The surface this nanobody covered, on a carrier domain-containing protein from Candidatus Paceibacterota, brought together both ends of the target chain and the tip of a helix from its middle.

Target sequence: MTAAAAILAQVSNTIAEITGNDIEEVVAEALFEDDLGMSELELEKVIRTLNKKLGINLQLETVLSEGIEDVGALAQMVAEETELG

Starting nanobody: QVQLVESGGGLVQAGGSLRLSCAASGSISRILMMGWYRQAPGKERELVAAINSSGGTKYADSVKGRFTISRDNAKNTVYLQMNSLKPEDTAVYYCNFLDLYEVGGIPSLELYWGKGTPVTVSS

Structure prediction before any mutation:
Amino acid sequence: MTAAAAILAQVSNTIAEITGNDIEEVVAEALFEDDLGMSELELEKVIRTLNKKLGINLQLETVLSEGIEDVGALAQMVAEETELG
Amino acid sequence: QVQLVESGGGLVQAGGSLRLSCAASGSISRILMMGWYRQAPGKERELVAAINSSGGTKYADSVKGRFTISRDNAKNTVYLQMNSLKPEDTAVYYCNFLDLYEVGGIPSLELYWGKGTPVTVSS
């Protein structure tokens, strides 16, 4: 059982739910803007939704300042909040 | 079926201390995160403290230096030691646990919430 796989699945499912992309498109390598057409407003909503689902406290400002641009990078940041990367 | 049971709340005078506990019962597998939140009347629920599986902690600015979160993994229990209590700390306190479990070989995450334990700090 891997925490990283469960976290990536949650991140991918949440992105698909908010953006309307097919889940098959929301792979770890997918870029938020170029591949998924995700706006900053949608990214903020993804972050807020993940905070509620997982009981974590990520900030959009931190995600942007750390240069997080793809699904896998966001999933890794979420995992670091739980320290199970 | 997992249930979280809070205890340790009550009425205390300003400057006093309370120790909150929250224990999980039922089939819990691997707790990644444990947290304490509070909600005062007319306010939104806010983070008080959180502790991850490696013992890393976060605190709201309003409680830093006064409150300490800790966990006992053998008992699936999280604690909140609340010192130097102020009337502003009056709220219902809720715990939550982020559990990592497996269904049919597929890893899954579930966030559980307690029912809340009231804390009243009188001046």

Numbering runs sequentially along each chain, with no antibody scheme. The structures were all computed, so read every effect on binding as a prediction rather than a measurement.

At the start, the binder's CDR3 lay across the target's Met1, Ala3, Ala6, Ile7 and Lys53 to Gly55, while CDR1 and CDR2 reached Glu81 to Glu83. Each variant was made from the best design so far, the parent, and compared with it.

G56K changed a CDR2 glycine that had no steady contact with the target. The variant was predicted to be a stronger binder than the start and became the parent. Lys56 packed against the target's Leu84 and hydrogen-bonded to its backbone. The binder's Met33 and Ala50 also reached Leu84, although its Lys58 lost a salt bridge to the target's Glu81. Enclosing that leucine probably outweighed the loss.

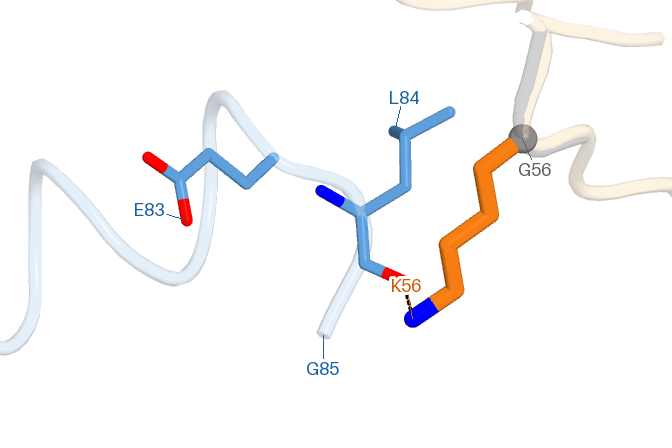
G56K near the target's Glu83, Leu84 and Gly85, with the old binder laid onto the new pose, the old side chain gray, the new one orange and target residues blue. In every panel, a dashed line is a polar contact in that particular model; the description keeps to bonds found in a majority of the models.

K56R replaced that lysine, with its packing and hydrogen bond at the target's Leu84. In the model it made the binder hold about as well, so the parent stayed. Arg56 kept the packing without the bond, suggesting that a long side chain mattered more than the bond did.

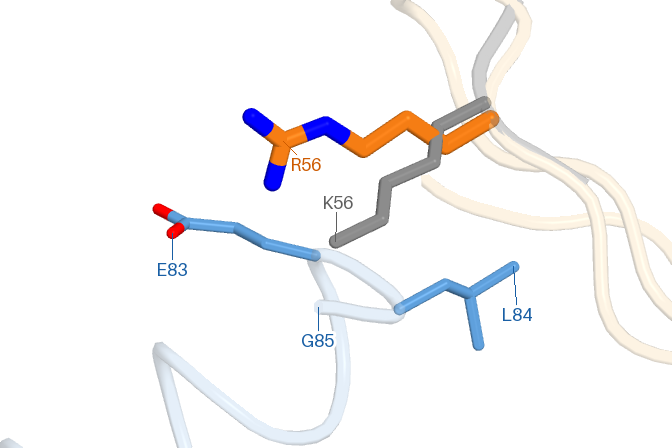
K56R beside the target's Glu83, Leu84 and Gly85.

N52T/K56G removed the same lysine along with CDR2's Asn52, which bonded to the target's Glu83 backbone and touched Leu84. With these mutations, predicted affinity fell. Thr52 rested on Glu83, Gly56 made no steady contact, and the binder's Met33 and Ala50 let go of Leu84. Undoing G56K could explain this, leaving threonine's share unclear.

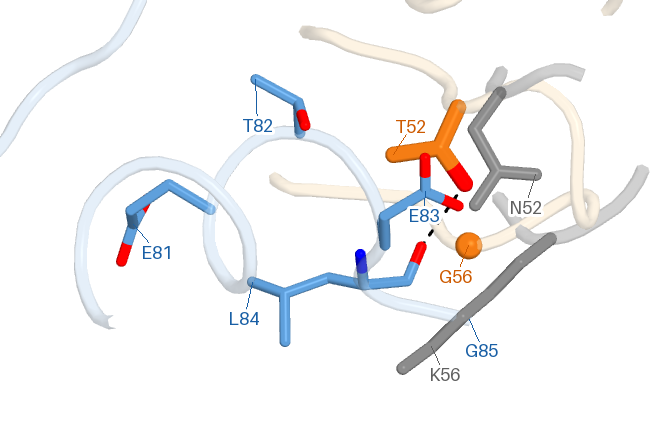
N52T/K56G with the target's Glu81 through Gly85.

N52F/E102Y changed Asn52 again, together with CDR3's Glu102, which only grazed the target's Met1. Following the pair, the modeled complex showed severely impaired binding. No reliable pose emerged, so contacts could not reveal which ring was responsible.

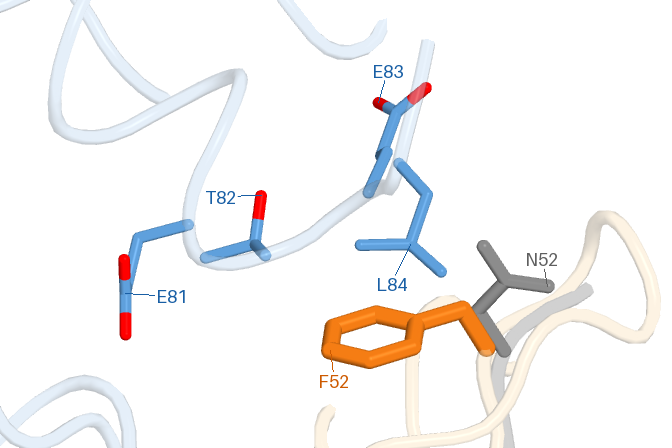
N52F with the target's Glu81 through Leu84.

L32I/M33R altered neighbors in CDR1, where Leu32 lay against the target's Ala3 and Met33 against Thr82 and Leu84. As modeled, the pair appeared to enhance binding, and this variant became the parent. Ile32 hardly touched Ala3, but Arg33 hydrogen-bonded to the target's backbone at Leu54, Gly55 and Thr82 and packed on Leu84 and Gly85. The binder's Lys58 gained contacts with those last two, while its Asn52 and Lys56 lost their backbone bonds. Helix ends expose carbonyl oxygens that suit arginine's hydrogen-bond donors, making Arg33 the likelier contributor, though neither mutation was tried alone.

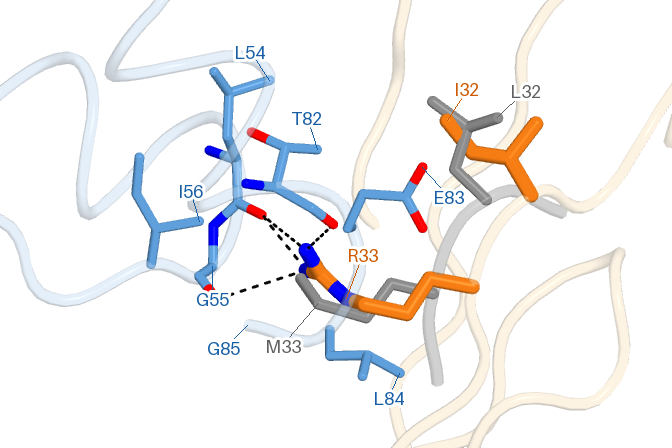
L32I/M33R with the target's Leu54 to Ile56 and Thr82 to Gly85.

L111N replaced a CDR3 leucine that leaned on the target's Lys53. Against the parent, it was predicted to be far weaker. Asn111 bonded to the Lys53 backbone, but the packing went, and the binder's Arg33 lost its hold on the target's Gly55 and Gly85. Lysine has a greasy stem, and covering it may have been worth more than a polar bond.

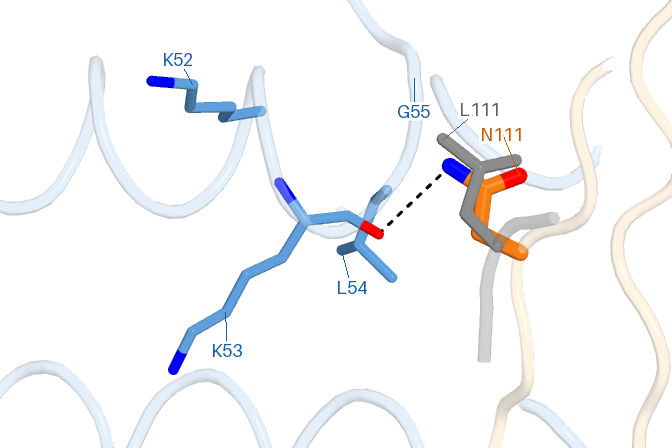
L111N beside the target's Lys52 through Gly55.

K56R was then tried in the current parent, whose Lys56 simply packed on the target's Leu84. The variant came out as a comparable binder in the prediction and was not kept. Arg56 preserved the packing and added a salt bridge to the target's Glu83, which perhaps gained little because water competes for exposed charges.

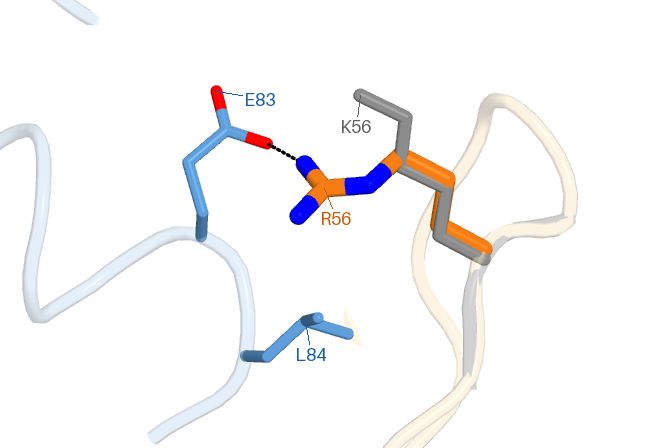
K56R with the target's Glu83 and Leu84.

R33W/T57I exchanged the backbone-binding arginine and CDR2's Thr57, which just brushed the target's Leu84. The mutations were predicted to make the nanobody bind much worse. The model found no trustworthy pose. Tryptophan could hardly have reproduced arginine's spread of hydrogen bonds, but the isoleucine may also have contributed.

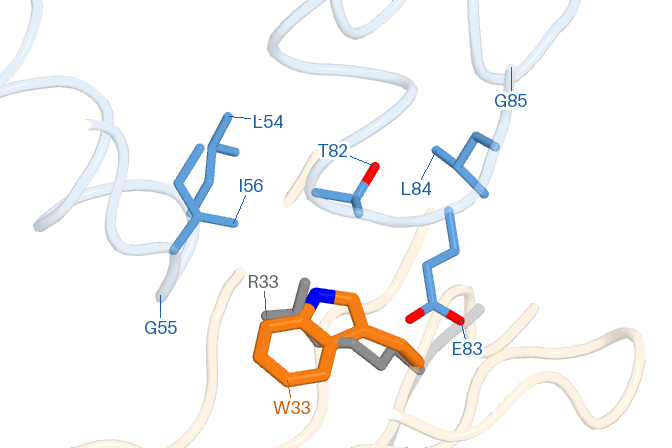
R33W with the target's Leu54 to Ile56 and Thr82 to Gly85.

N52R/E102W enlarged the binder's Asn52, which sat against the target's Leu84, and Glu102, which sat against Met1. With both in place, computed affinity dropped sharply. Again the pose was too uncertain to read, leaving the cause open.

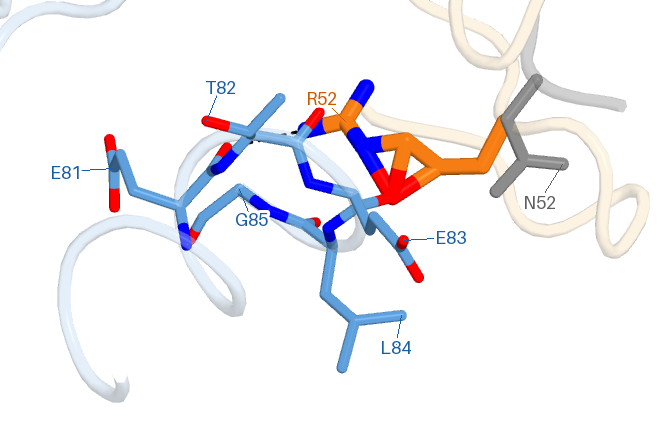
N52R with the target's Glu81 through Gly85.

N52R/P107V paired the same arginine with a change to CDR3's Pro107, which touched the target's Met1, Ala5 and Ala6. Following these mutations, predicted binding was badly impaired. Val107 lost Ala5. Arg52 packed on the target's Glu83 and Leu84 and bonded to their backbone, but the binder's Arg33 and Ala50 came off Leu84. The arginine may have displaced better contacts, or the loop may have missed proline's stiffness.

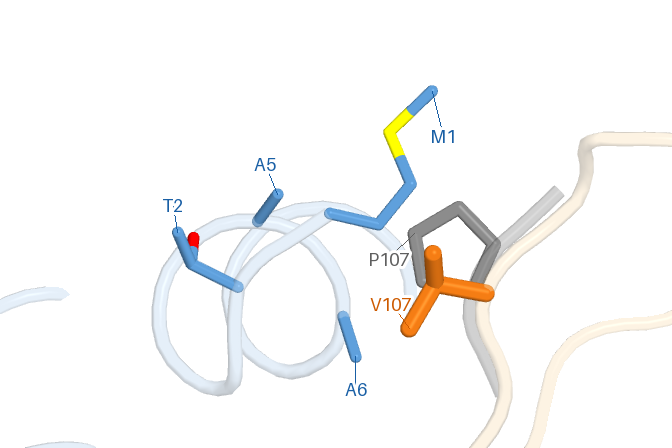
P107V beside the target's Met1, Thr2, Ala5 and Ala6.

E102P changed only the binder's glutamate next to the target's Met1. In the model, it appeared to impair binding. Pro102 made no steady contact, the binder's Leu100 left Met1, and its Pro107 left the target's Ala5. Proline restricts the backbone and may have reshaped CDR3.

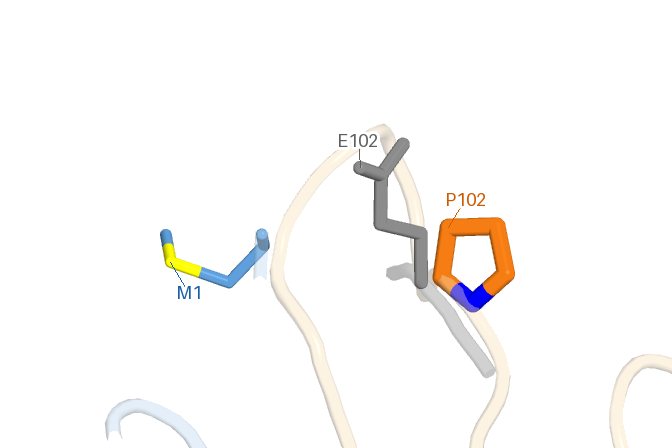
E102P near the target's Met1.

R33Y/N52Y replaced two binder residues flanking the target's Leu84, including the arginine that bridged its backbone segments. Compared with the parent, predicted binding was much weaker. Tyr33 still bonded to the target's Leu54 and Gly55, but not Thr82. Tyr52 lay along Thr82 to Leu84, while the binder's Ala50 and Lys58 lost Leu84. Either the broken bridge or crowding by the rings could have been responsible.

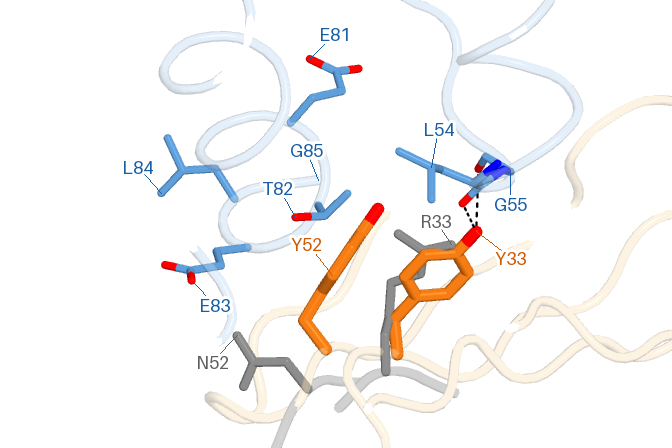
R33Y/N52Y with the target's Leu54, Gly55 and Glu81 through Gly85.

L100R swapped a CDR3 leucine resting on the target's Met1 and Ala3. This variant was a weaker binder than the parent in the prediction. Arg100 bonded to the Met1 backbone and shifted its packing to the target's Thr2 and Ala6, while the binder's Arg33 and Lys58 lost contacts with Gly85. A long, charged side chain probably fitted this largely nonpolar patch less well.

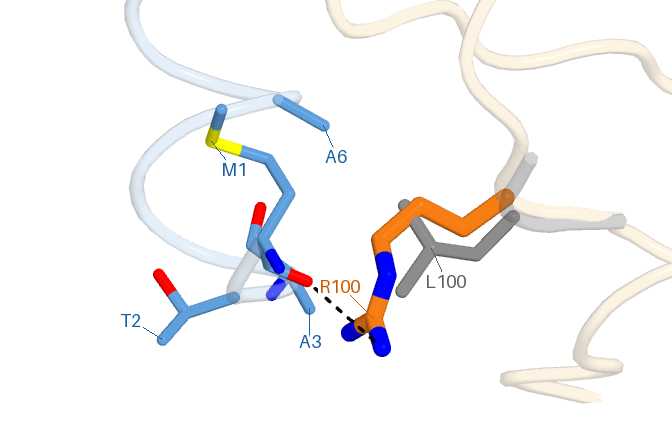
L100R with the target's Met1, Thr2, Ala3 and Ala6.

L109Y changed the CDR3 leucine nestled among the target's Ala6, Ile7 and Leu54. It made the modeled nanobody bind far worse. Tyr109 kept those partners, and its backbone bonded to the target's Lys53, but the binder's Leu100 lost Met1 and Ala3 and its Pro107 lost Ala5. The larger ring plausibly pushed the loop off the target's first helix.

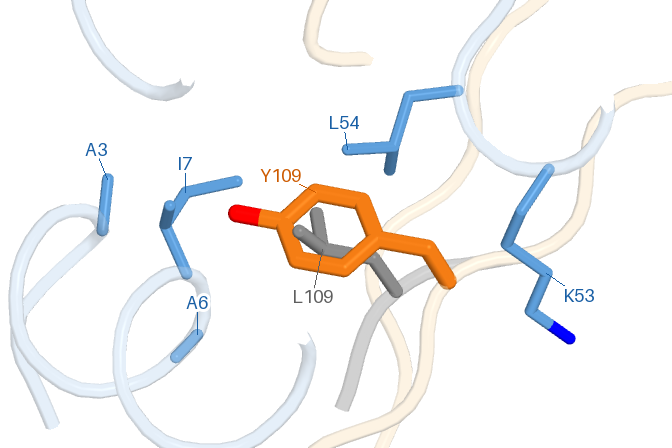
L109Y among the target's Ala3, Ala6, Ile7, Lys53 and Leu54.

L100F revisited the binder's leucine on the target's Met1 and Ala3. With phenylalanine there, expected affinity declined. Phe100 kept both contacts and added the target's Thr2 and Ala6, so the contacts did not explain the result. Taken with L100R, it suggested a preference for leucine's size and shape.

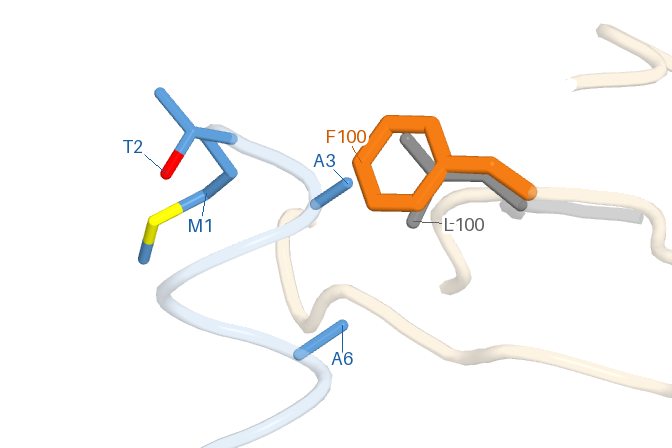
L100F with the target's Met1, Thr2, Ala3 and Ala6.

R33A trimmed away the binder's arginine and its links to the target's Leu54, Gly55 and Thr82 backbone. Following this single mutation, the complex showed greatly impaired binding in the model. No dependable pose remained. With nothing else changed, this was the clearest sign that the parent relied on Arg33.

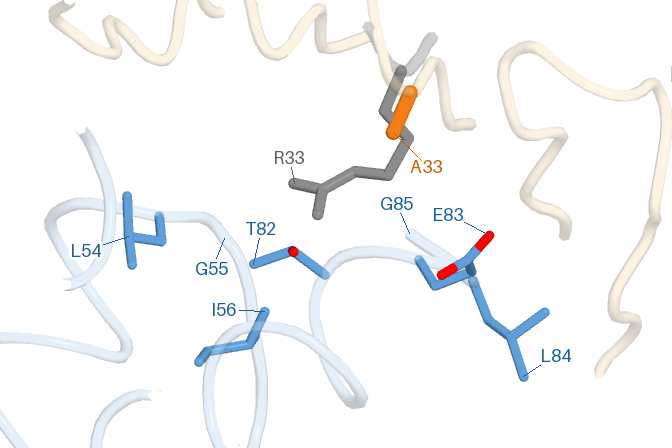
R33A with the target's Leu54 to Ile56 and Thr82 to Gly85.

N52D/L98I altered the binder's Asn52, on the target's Leu84, and CDR3's Leu98, on Leu54. Modeled together, they appeared to harm binding severely. Ile98 kept Leu54 and Asp52 touched Glu83 and Leu84, but the binder's Arg33 lost its packing on Leu84 and Gly85, and its Lys58 lost the bond to Gly85. A negative charge beside the target's acidic tail was a plausible cause, though isoleucine's different branching could not be excluded.

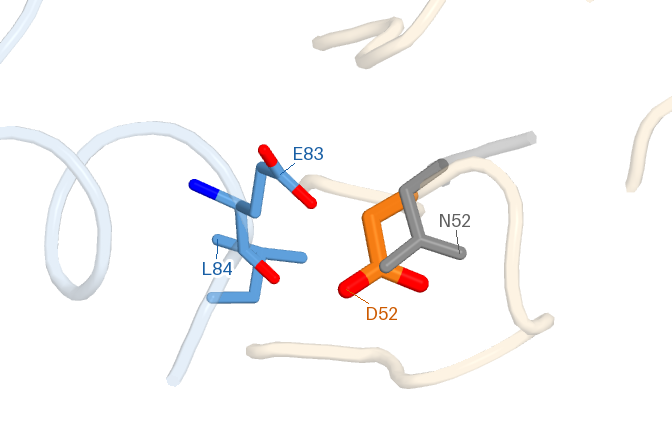
N52D beside the target's Glu83 and Leu84.

R33T/E102M shortened the binder's bridging arginine and replaced its glutamate on the target's Met1. Set against the parent, the variant was predicted to be weaker. Met102 still touched Met1. Thr33 kept the target's Thr82 backbone and Leu84 but no longer bonded to Leu54 or Gly55. Its shorter reach probably mattered, although the methionine's effect was not isolated.

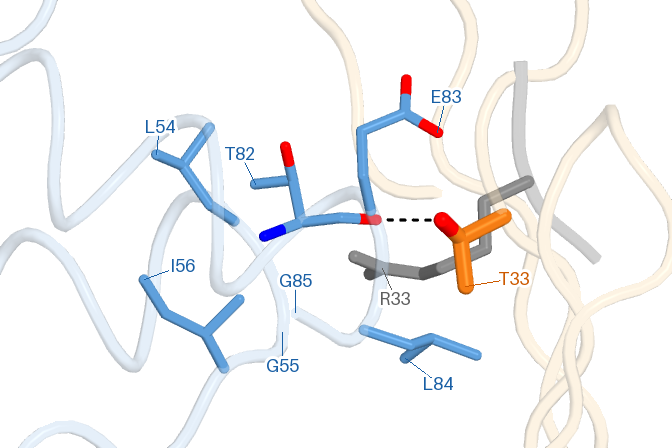
R33T with the target's Leu54 to Ile56 and Thr82 to Gly85.

The best design overall carried L32I/M33R/G56K. It was predicted to bind far better than the start, with a confidently modeled interface.

Best design: QVQLVESGGGLVQAGGSLRLSCAASGSISRIIRMGWYRQAPGKERELVAAINSSGKTKYADSVKGRFTISRDNAKNTVYLQMNSLKPEDTAVYYCNFLDLYEVGGIPSLELYWGKGTPVTVSS

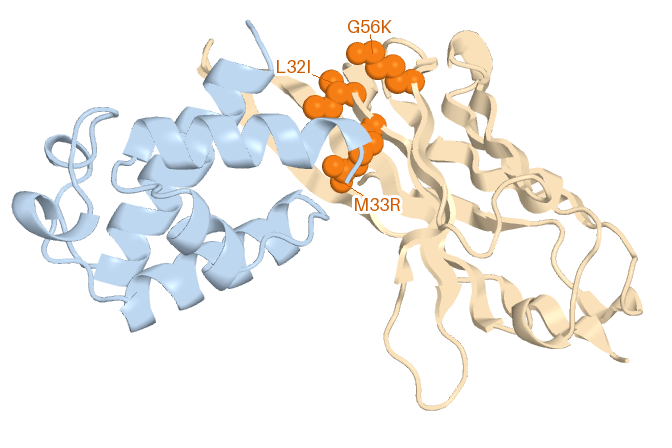
The whole final complex, with the target pale blue, the binder pale orange and side chains that differ from the start as orange spheres.

The predictions favored a binder that tied the target's helix ends together and enclosed its Leu84. Arginine at binder position 33 did both, bonding to the backbone of the target's Leu54, Gly55 and Thr82. The binder's Ala50, Asn52, Lys58 and a long side chain at 56, either lysine or arginine, completed the enclosure. Every variant replacing Asn52 fared worse, though each also carried another mutation.

Across CDR3, the models favored moderately sized nonpolar side chains: Leu100 on the target's Met1 and Ala3, Leu109 among Ala6, Ile7 and Leu54, and Leu111 on Lys53, supported by the binder's Leu98 and Pro107. They argued against shortening Arg33, putting rings at binder positions 100 or 109, placing proline at 102, or trading the leucines at 100 and 111 for polar residues. An added hydrogen bond or salt bridge was no guarantee of better predicted binding, especially when existing packing was lost along the way.